How does a small protein grip a surface that is part exposed strand and part greasy patch? The strand offers backbone groups that need hydrogen-bond partners, while the nonpolar side chains nearby need cover from water. That is the problem posed by our target, 3-hydroxyacyl-ACP dehydratase from Acinetobacter.

The target sequence: MGQFIPMAQCVAQEADKLQFKAKVNKELLAFEGHFPEFAVFPGVAQIAMVQQIISQYFASLGVIQRIEQLRFQNFILPDQEIFIVLEQTEQSMNFKLTNAAQDVVASGRLFFKDEQPKDQQS

Our starting minibinder: PPFLKGYEADIDIEELLETVRQIRQGKRPSLEKRRAVNYFFYGVPEEPEEPPERDVEAFERMFGQ

The predicted pose of the binder on its target:
């Protein structure tokens, strides 16, 4: 039975900041169709992995409703290890993915159903 | 890669879900909505393509209905 995304392992845990690692094995189903001549771990799989971690470690937040400043800056290739940092703020959660060379792969700010946009009155 | 740098998107998951539903129904949402789907799914600033069914299923399971 194939997996779409890997299970991430928590490697550091602080009050509002958690760090994870995961290896994106070439057998993962997320690689299928991405792309015919160039295998990459697609953006939707990266965000799904982040959501999976949130559901496990921050279950009360629920499902991501909105992402601000979503950036994909480097490809993730088969069998690469990636590192994920989640940092909770008052109104949102920041995420950042990096590779073993410490290059930023993706980043953004996550917002959840019960969180209000900052300063609605202005 | 240099062609990825400098791009970013603001994503509303409910809007993405609706855009994907419209595409699967054979409708053609606006170019801007299709580009948001393309960036979210593929992470590249390319011409919109229809996402693979497996990716749509995973997206809907994780983020919606």
């Amino acid at each position: 039975m194939g997996q779409f995304i890997p299970m991430a392992q928590c490697v550091a845990q602080e009050a509002d900041k958690l760090q994870f690692k995961a290896k994106v094995n070439k057998e993962l189903l997320a690689f299928e169709g991405h792309f015919p001549e160039f295998a990459v771990f697609p953006g939707v799989a990266q965000i799904a992995m982040v959501q999976q971690i949130i559901s496990q470690y921050f279950a009360s937040l629920g499902v991501i409703q909105r992402i601000e400043q979503l950036r994909f800056q480097n490809f993730i290739l088969p069998d690469q290890e990636i590192f994920i940092v989640l940092e909770q703020t008052e109104q949102s959660m920041n995420f950042k993915l990096t590779n073993a060379a410490q290059d930023v792969v993706a980043s953004g700010r996550l917002f959840f159903k019960d969180e209000q946009p900052k300063d609605q009155q202005s | 890669p240099p062609f990825l740098k400098g791009y970013e998107a603001d994503i509303d998951i409910e809007e993405l879900l609706e855009t994907v539903r419209q595409i699967r129904q054979g409708k053609r949402p606006s170019l801007e909505k299709r580009r948001a789907v393309n960036y979210f799914f593929y992470g590249v600033p390319e011409e919109p393509e229809e996402p693979p069914e497996r990716d749509v299923e995973a997206f809907e399971r994780m983020f919606g209905q």

Structures and outcomes alike are computed, with each change judged from a predicted interface rather than an experiment. Every step modifies the best design so far, the parent. Replacements are always in the binder, and I label the target's residues as such.

## Step 1: D10V+I13K

Asp10, in the binder's strand, hydrogen-bonds to the backbone of target Gln69; Ile13, in the first helix, rests on target Ile64 and Gln65. Predicted binding after these replacements is worse than the parent's. Val10 loses the hydrogen bond and Lys13 leaves Ile64; either could be responsible.

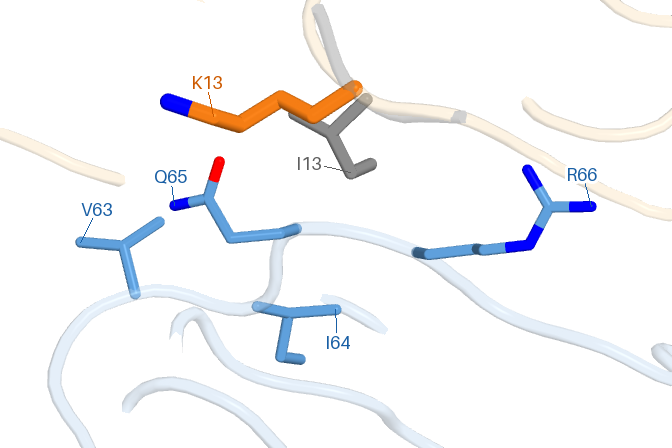
I13K near target Ile64 and Gln65, with the old side chain gray, the new one orange and target residues blue. Here and below, any dashes link polar atoms that lie close in one sampled model; some don't hold up in repeat predictions, and the text doesn't count them.

## Step 2: P1N+F3V

Pro1 and Phe3, in the N-terminal loop, both touch target Phe75. If you make this pair, predicted binding stays put. Asn1 only grazes the target and Val3 has no lasting contact, so this tip seems to contribute little.

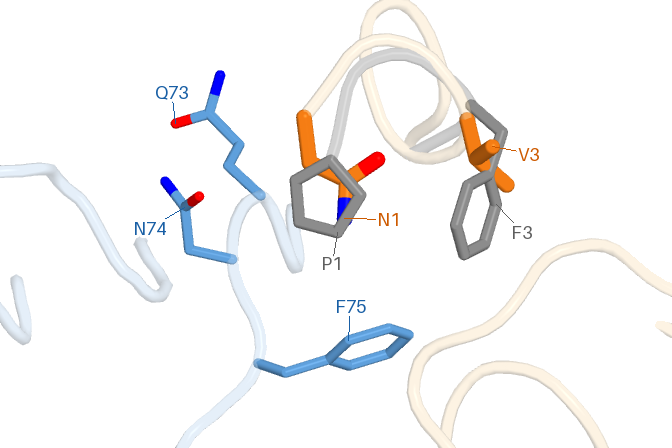
P1N+F3V beside target Gln73, Asn74 and Phe75.

## Step 3: Y7Q+F40L

Loop residue Tyr7 hardly reaches the target, while Phe40, in the second helix, lies against target Val44 and Ile47. If these replacements go ahead, the parent is expected to be the better binder. Leu40 misses Ile47, and neighboring Phe41 loses its backbone hydrogen bonds. Leucine may be too small here.

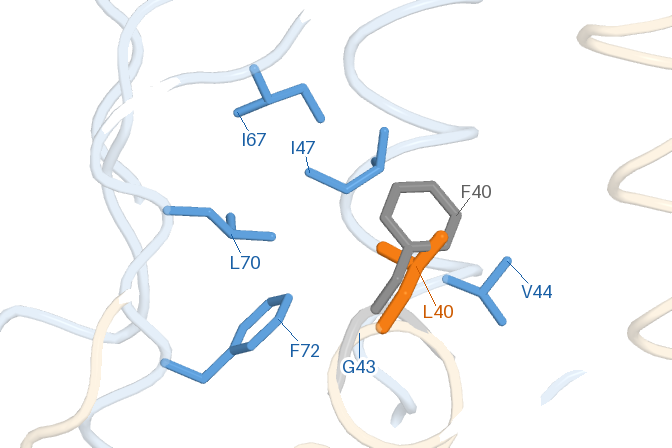
F40L near target Val44 and Ile47.

## Step 4: F41K+R54N

Phe41 covers target Val44. Arg54, in the third helix, touches target Phe4 and Leu29 and forms a salt bridge with Glu32. The pair leaves us a weaker binder in the model. Lys41 keeps the backbone bonds without the packing, and neutral Asn54 cannot form the bridge; both losses plausibly matter.

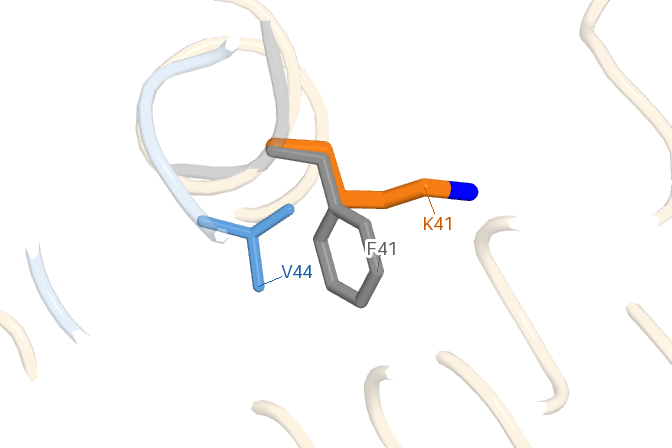
F41K beside target Val44.

## Step 5: A9R+F40I

Ala9 pairs backbones with target Gln69 and Leu70, and Phe40 sits on target Val44 and Ile47. The short version: much worse predicted binding. Arg9 keeps only the Leu70 bond, and Ile40 loses both packing contacts. Perhaps a side chain branched close to the backbone cannot fill the ring's space.

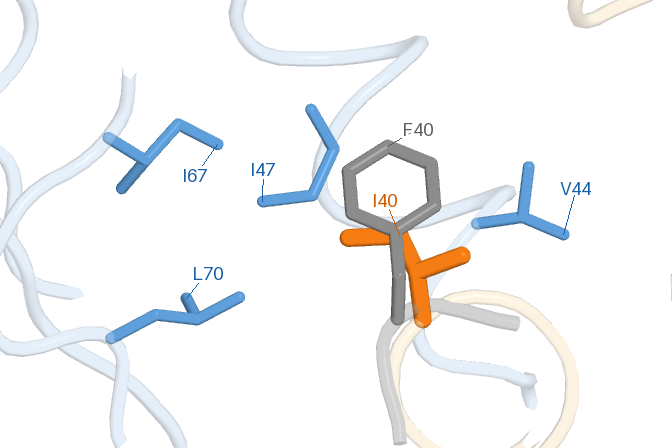
F40I near target Val44 and Ile47.

## Step 6: A9Q+Y39H

Ala9 changes along with Tyr39, a second-helix residue that lies on target Leu70 and Phe72 and hydrogen-bonds to the latter's backbone. Predicted affinity: reduced. Gln9 preserves the strand pairing, while His39 keeps the packing but drops the bond. Its smaller, more polar ring may suit these greasy neighbors less well.

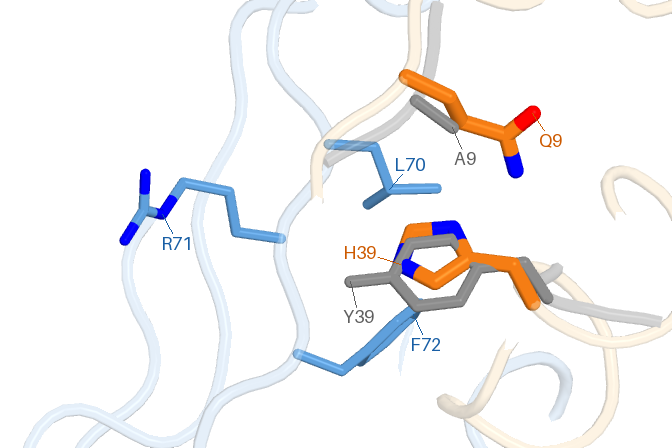
A9Q+Y39H beside target Leu70, Arg71 and Phe72.

## Step 7: F3Y+Y39H

Phe3 touches target Phe75, and Tyr39 covers target Leu70 and Phe72. Modelled binding is worse than the parent's. Tyr3 spreads along target Phe72 through Phe75, but binder Leu4 loses most of its hold there. His39 now bonds to the backbone of target Leu70, so the ring itself seems a likelier problem than a missing bond.

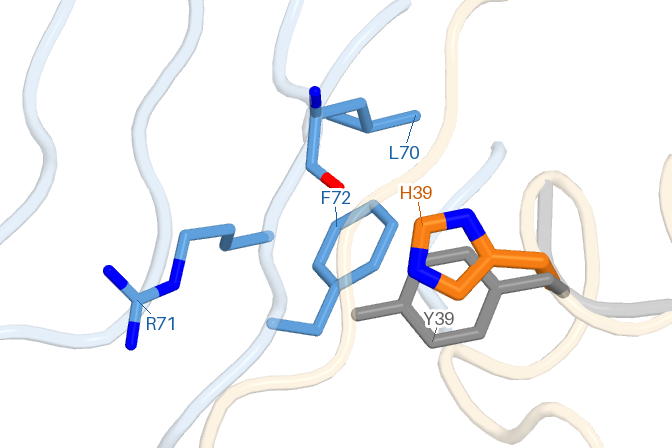
Y39H beside target Leu70, Arg71 and Phe72.

## Step 8: Y39W+F41D

Tyr39 rests on target Leu70 and Phe72, and Phe41 on target Val44. Make these replacements and predicted binding falls sharply. The model finds no reliable placement, so contacts cannot tell us why. Crowding by tryptophan and charge beside valine are both candidates.

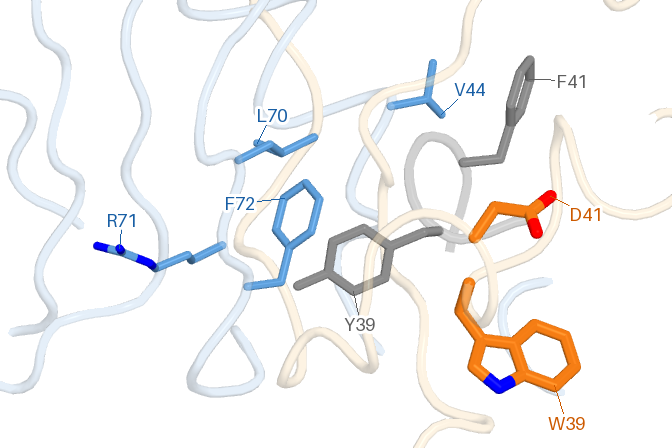
Y39W+F41D overlaid on the parent's pose, near target Val44, Leu70 and Phe72.

## Step 9: E8G+E14Y

Glu8, just before the strand, touches target Gln69 and makes a salt bridge with Arg71; Glu14 only brushes target Gln65. With this pair, the parent is predicted to remain the better binder. Tyr14 adds nothing evident, while Gly8 gives up both bridge and packing, and may loosen the loop.

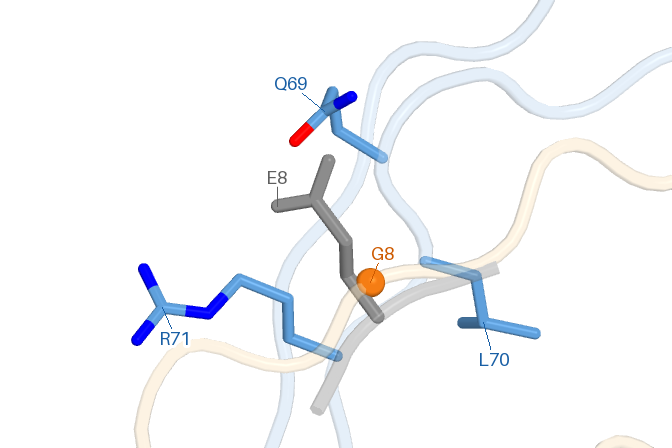
E8G near target Gln69 and Arg71.

## Step 10: I11F+F40I

Strand residue Ile11 packs and pairs backbones with target Ile67; Phe40 contacts target Val44 and Ile47. The replacements leave a far weaker predicted binder. Yet both positions keep those contacts, and Phe11 adds target Leu70. The N-terminal loop loses some grip, but the contacts hardly explain so large a drop.

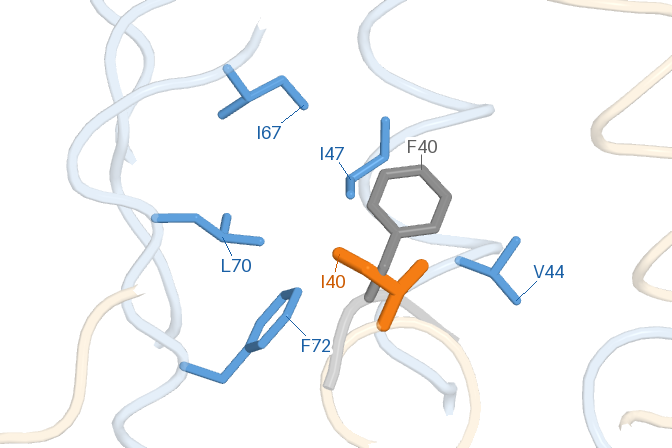
F40I among target Val44, Ile47 and Leu70.

## Step 11: L4M+A58F

Leu4 lies along target Phe72 through Phe75, and Ala58, in the third helix, touches only target Phe4. In short, better binding is predicted. Met4 keeps leucine's partners, while Phe58 extends to target Ile5 and Ala48. Covering more nonpolar surface is a plausible reason, though neither replacement is tested alone. Both carry forward into the new parent.

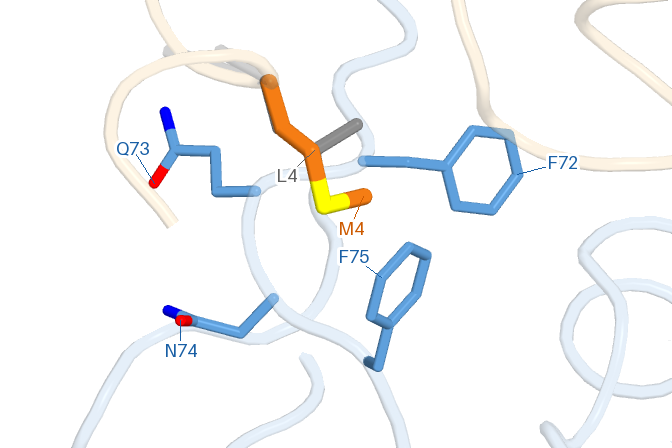
L4M along target Phe72 through Phe75.

## Step 12: A9M+G43M

Ala9 pairs with target Gln69 and Leu70, while the binder's Gly43, just past the second helix, scarcely meets the target. Computed affinity: improved. Met9 retains only the Leu70 bond, but Met43 settles against target Pro42, Gly43 and Phe72. A flexible nonpolar chain may fill space that glycine leaves empty, though the credit belongs to the pair. Both join the parent.

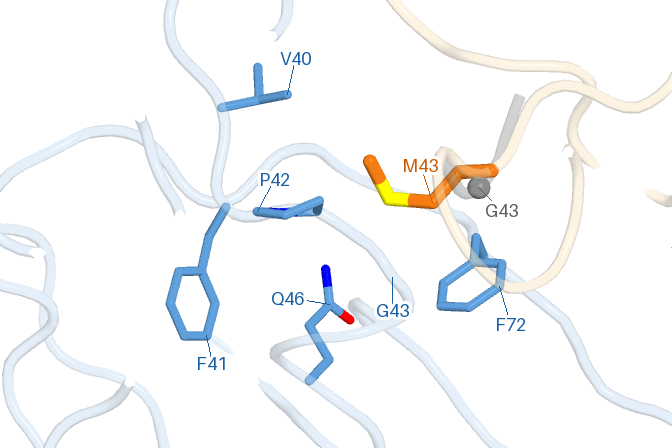
G43M beside target Pro42, Gly43 and Phe72.

## Step 13: M43K+E47P

Met43 touches target Pro42, Gly43 and Phe72; loop residue Glu47 has no persistent partner. Predicted binding is far worse than the parent's. Lys43 bonds to the backbone of target Phe41 and reaches Phe75, but leaves Pro42. Charge in this greasy spot may be costly, or Pro47, still out of contact, may distort the loop.

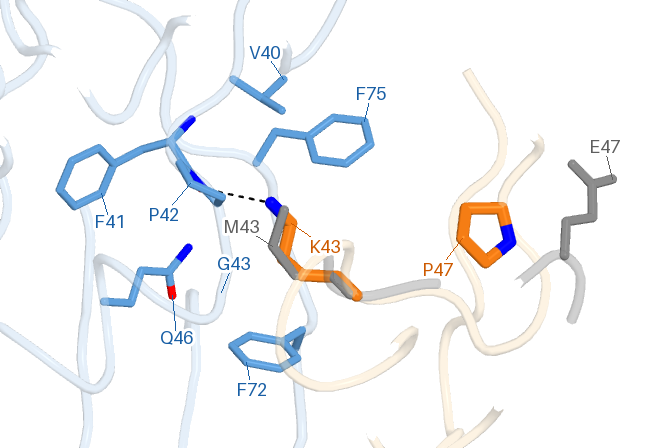
M43K+E47P, with target Phe41, Pro42, Phe72 and Phe75.

## Step 14: K5Y+F40D

Loop residue Lys5 leans on target Gln73, and Phe40 now touches target Val44, Ile47 and Ile67. If you make these replacements, modelled binding goes down steeply. Tyr5 only skims Gln73, Asp40 loses all that packing, and binder Phe41 loses its backbone bonds. A carboxylate probably fits badly among these hydrocarbons.

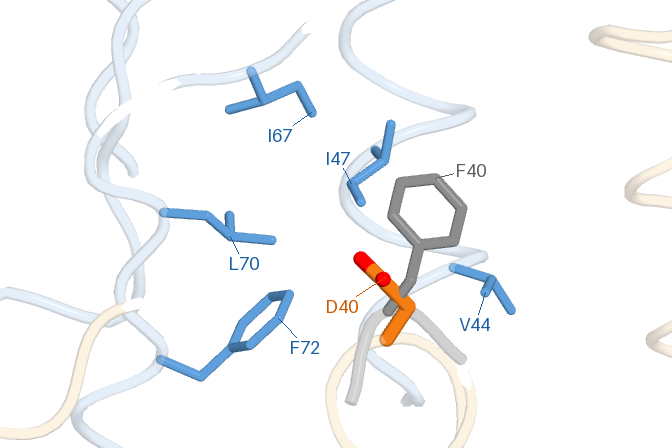
F40D near target Val44, Ile47 and Ile67.

## Step 15: D10W+F40N

Asp10 touches target Glu68 and bonds to the backbone of Gln69; Phe40 occupies the same nonpolar patch. After this change, the parent is expected to be much the better binder. No dependable pose emerges. Asparagine is neutral but still small and polar, consistent with a need for phenylalanine, although Trp10 may contribute.

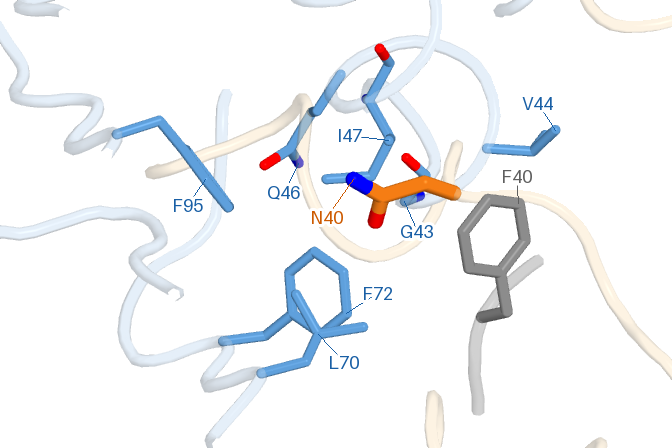
F40N overlaid on the parent's pose, near target Val44 and Ile47.

## Step 16: E8W+Q65D

Glu8 touches target Gln69 and forms its bridge with Arg71; the binder's terminal Gln65 just grazes target Val63. The pair leaves an about equally good predicted binder. Asp65 makes no stable contact, and Trp8 packs on both of glutamate's partners. Unlike glycine, a broad ring may compensate for the lost bridge.

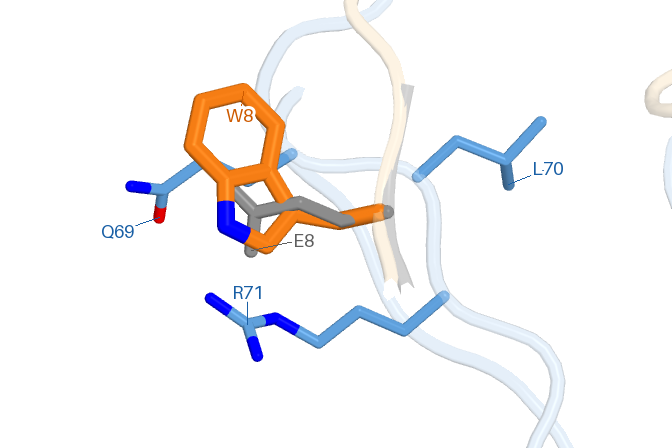
E8W beside target Gln69 and Arg71.

## Step 17: D12I+I13D

Strand residue Asp12 barely meets target Gln65, while Ile13 pairs backbones with it and leans on target Ile64. The forecast, briefly: much worse binding. The model cannot place this variant with confidence. Like Lys13, Asp13 puts charge where a hydrocarbon sat, a possible cause that we cannot separate from Ile12.

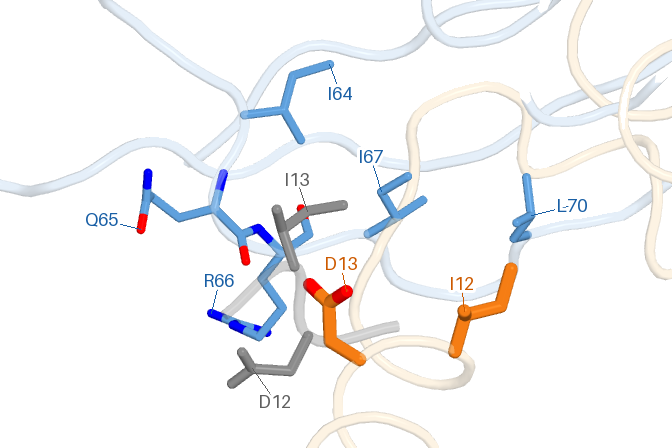
D12I+I13D overlaid on the parent's pose, near target Ile64 and Gln65.

## Step 18: K5H+Y39F

Lys5 touches target Gln73; Tyr39 covers target Leu70 and Phe72, now bonding to the backbone of Leu70. Predicted affinity: essentially unchanged, so the parent stays. His5 makes only glancing contact, and Phe39 keeps the packing without the bond. The ring apparently matters more than its hydroxyl.

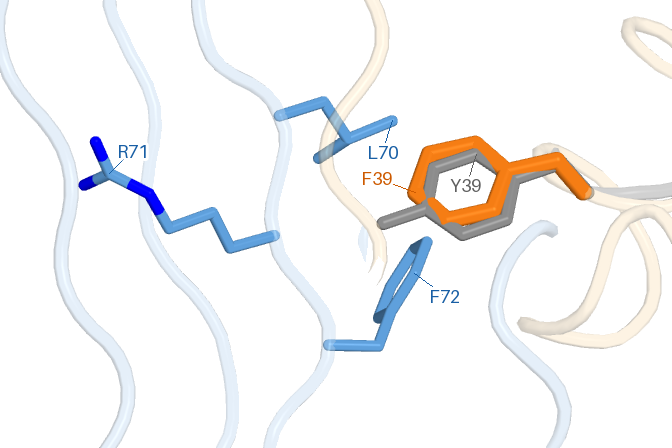
Y39F beside target Leu70 and Phe72.

## What this target asks of a binder

The best design carries L4M+A9M+G43M+A58F and is predicted to bind far better than the start.

Its sequence: PPFMKGYEMDIDIEELLETVRQIRQGKRPSLEKRRAVNYFFYMVPEEPEEPPERDVEFFERMFGQ

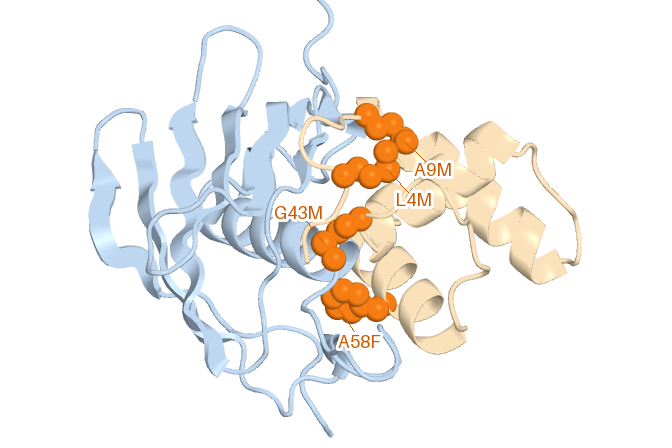
The final complex, with the target pale blue, the binder pale orange and changed side chains as orange spheres.

The predictions favor backbone pairing from binder positions 9, 11 and 13 to target Leu70, Ile67 and Gln65, and from 40 and 41 to target Gly43 and Val44. Around that frame they favor nonpolar cover: isoleucine at 13, tyrosine or phenylalanine at 39, and phenylalanine at 41 and especially 40, where every alternative appears in a weaker predicted binder.

Both gains include a larger nonpolar side chain at a lightly used spot: Phe58 against target Phe4, Ile5 and Ala48, and Met43 against target Pro42 and Phe72. Arg54 complements target Glu32, while position 8 accepts glutamate or tryptophan beside target Arg71. Positions 1, 3, 5 and 65 look more forgiving.

Since replacements come in pairs, individual blame is an inference. With that caution, the predictions favor avoiding glycine at 8, histidine at 39, aliphatic or polar substitutes at 40, and charge at 13, 41 or 43.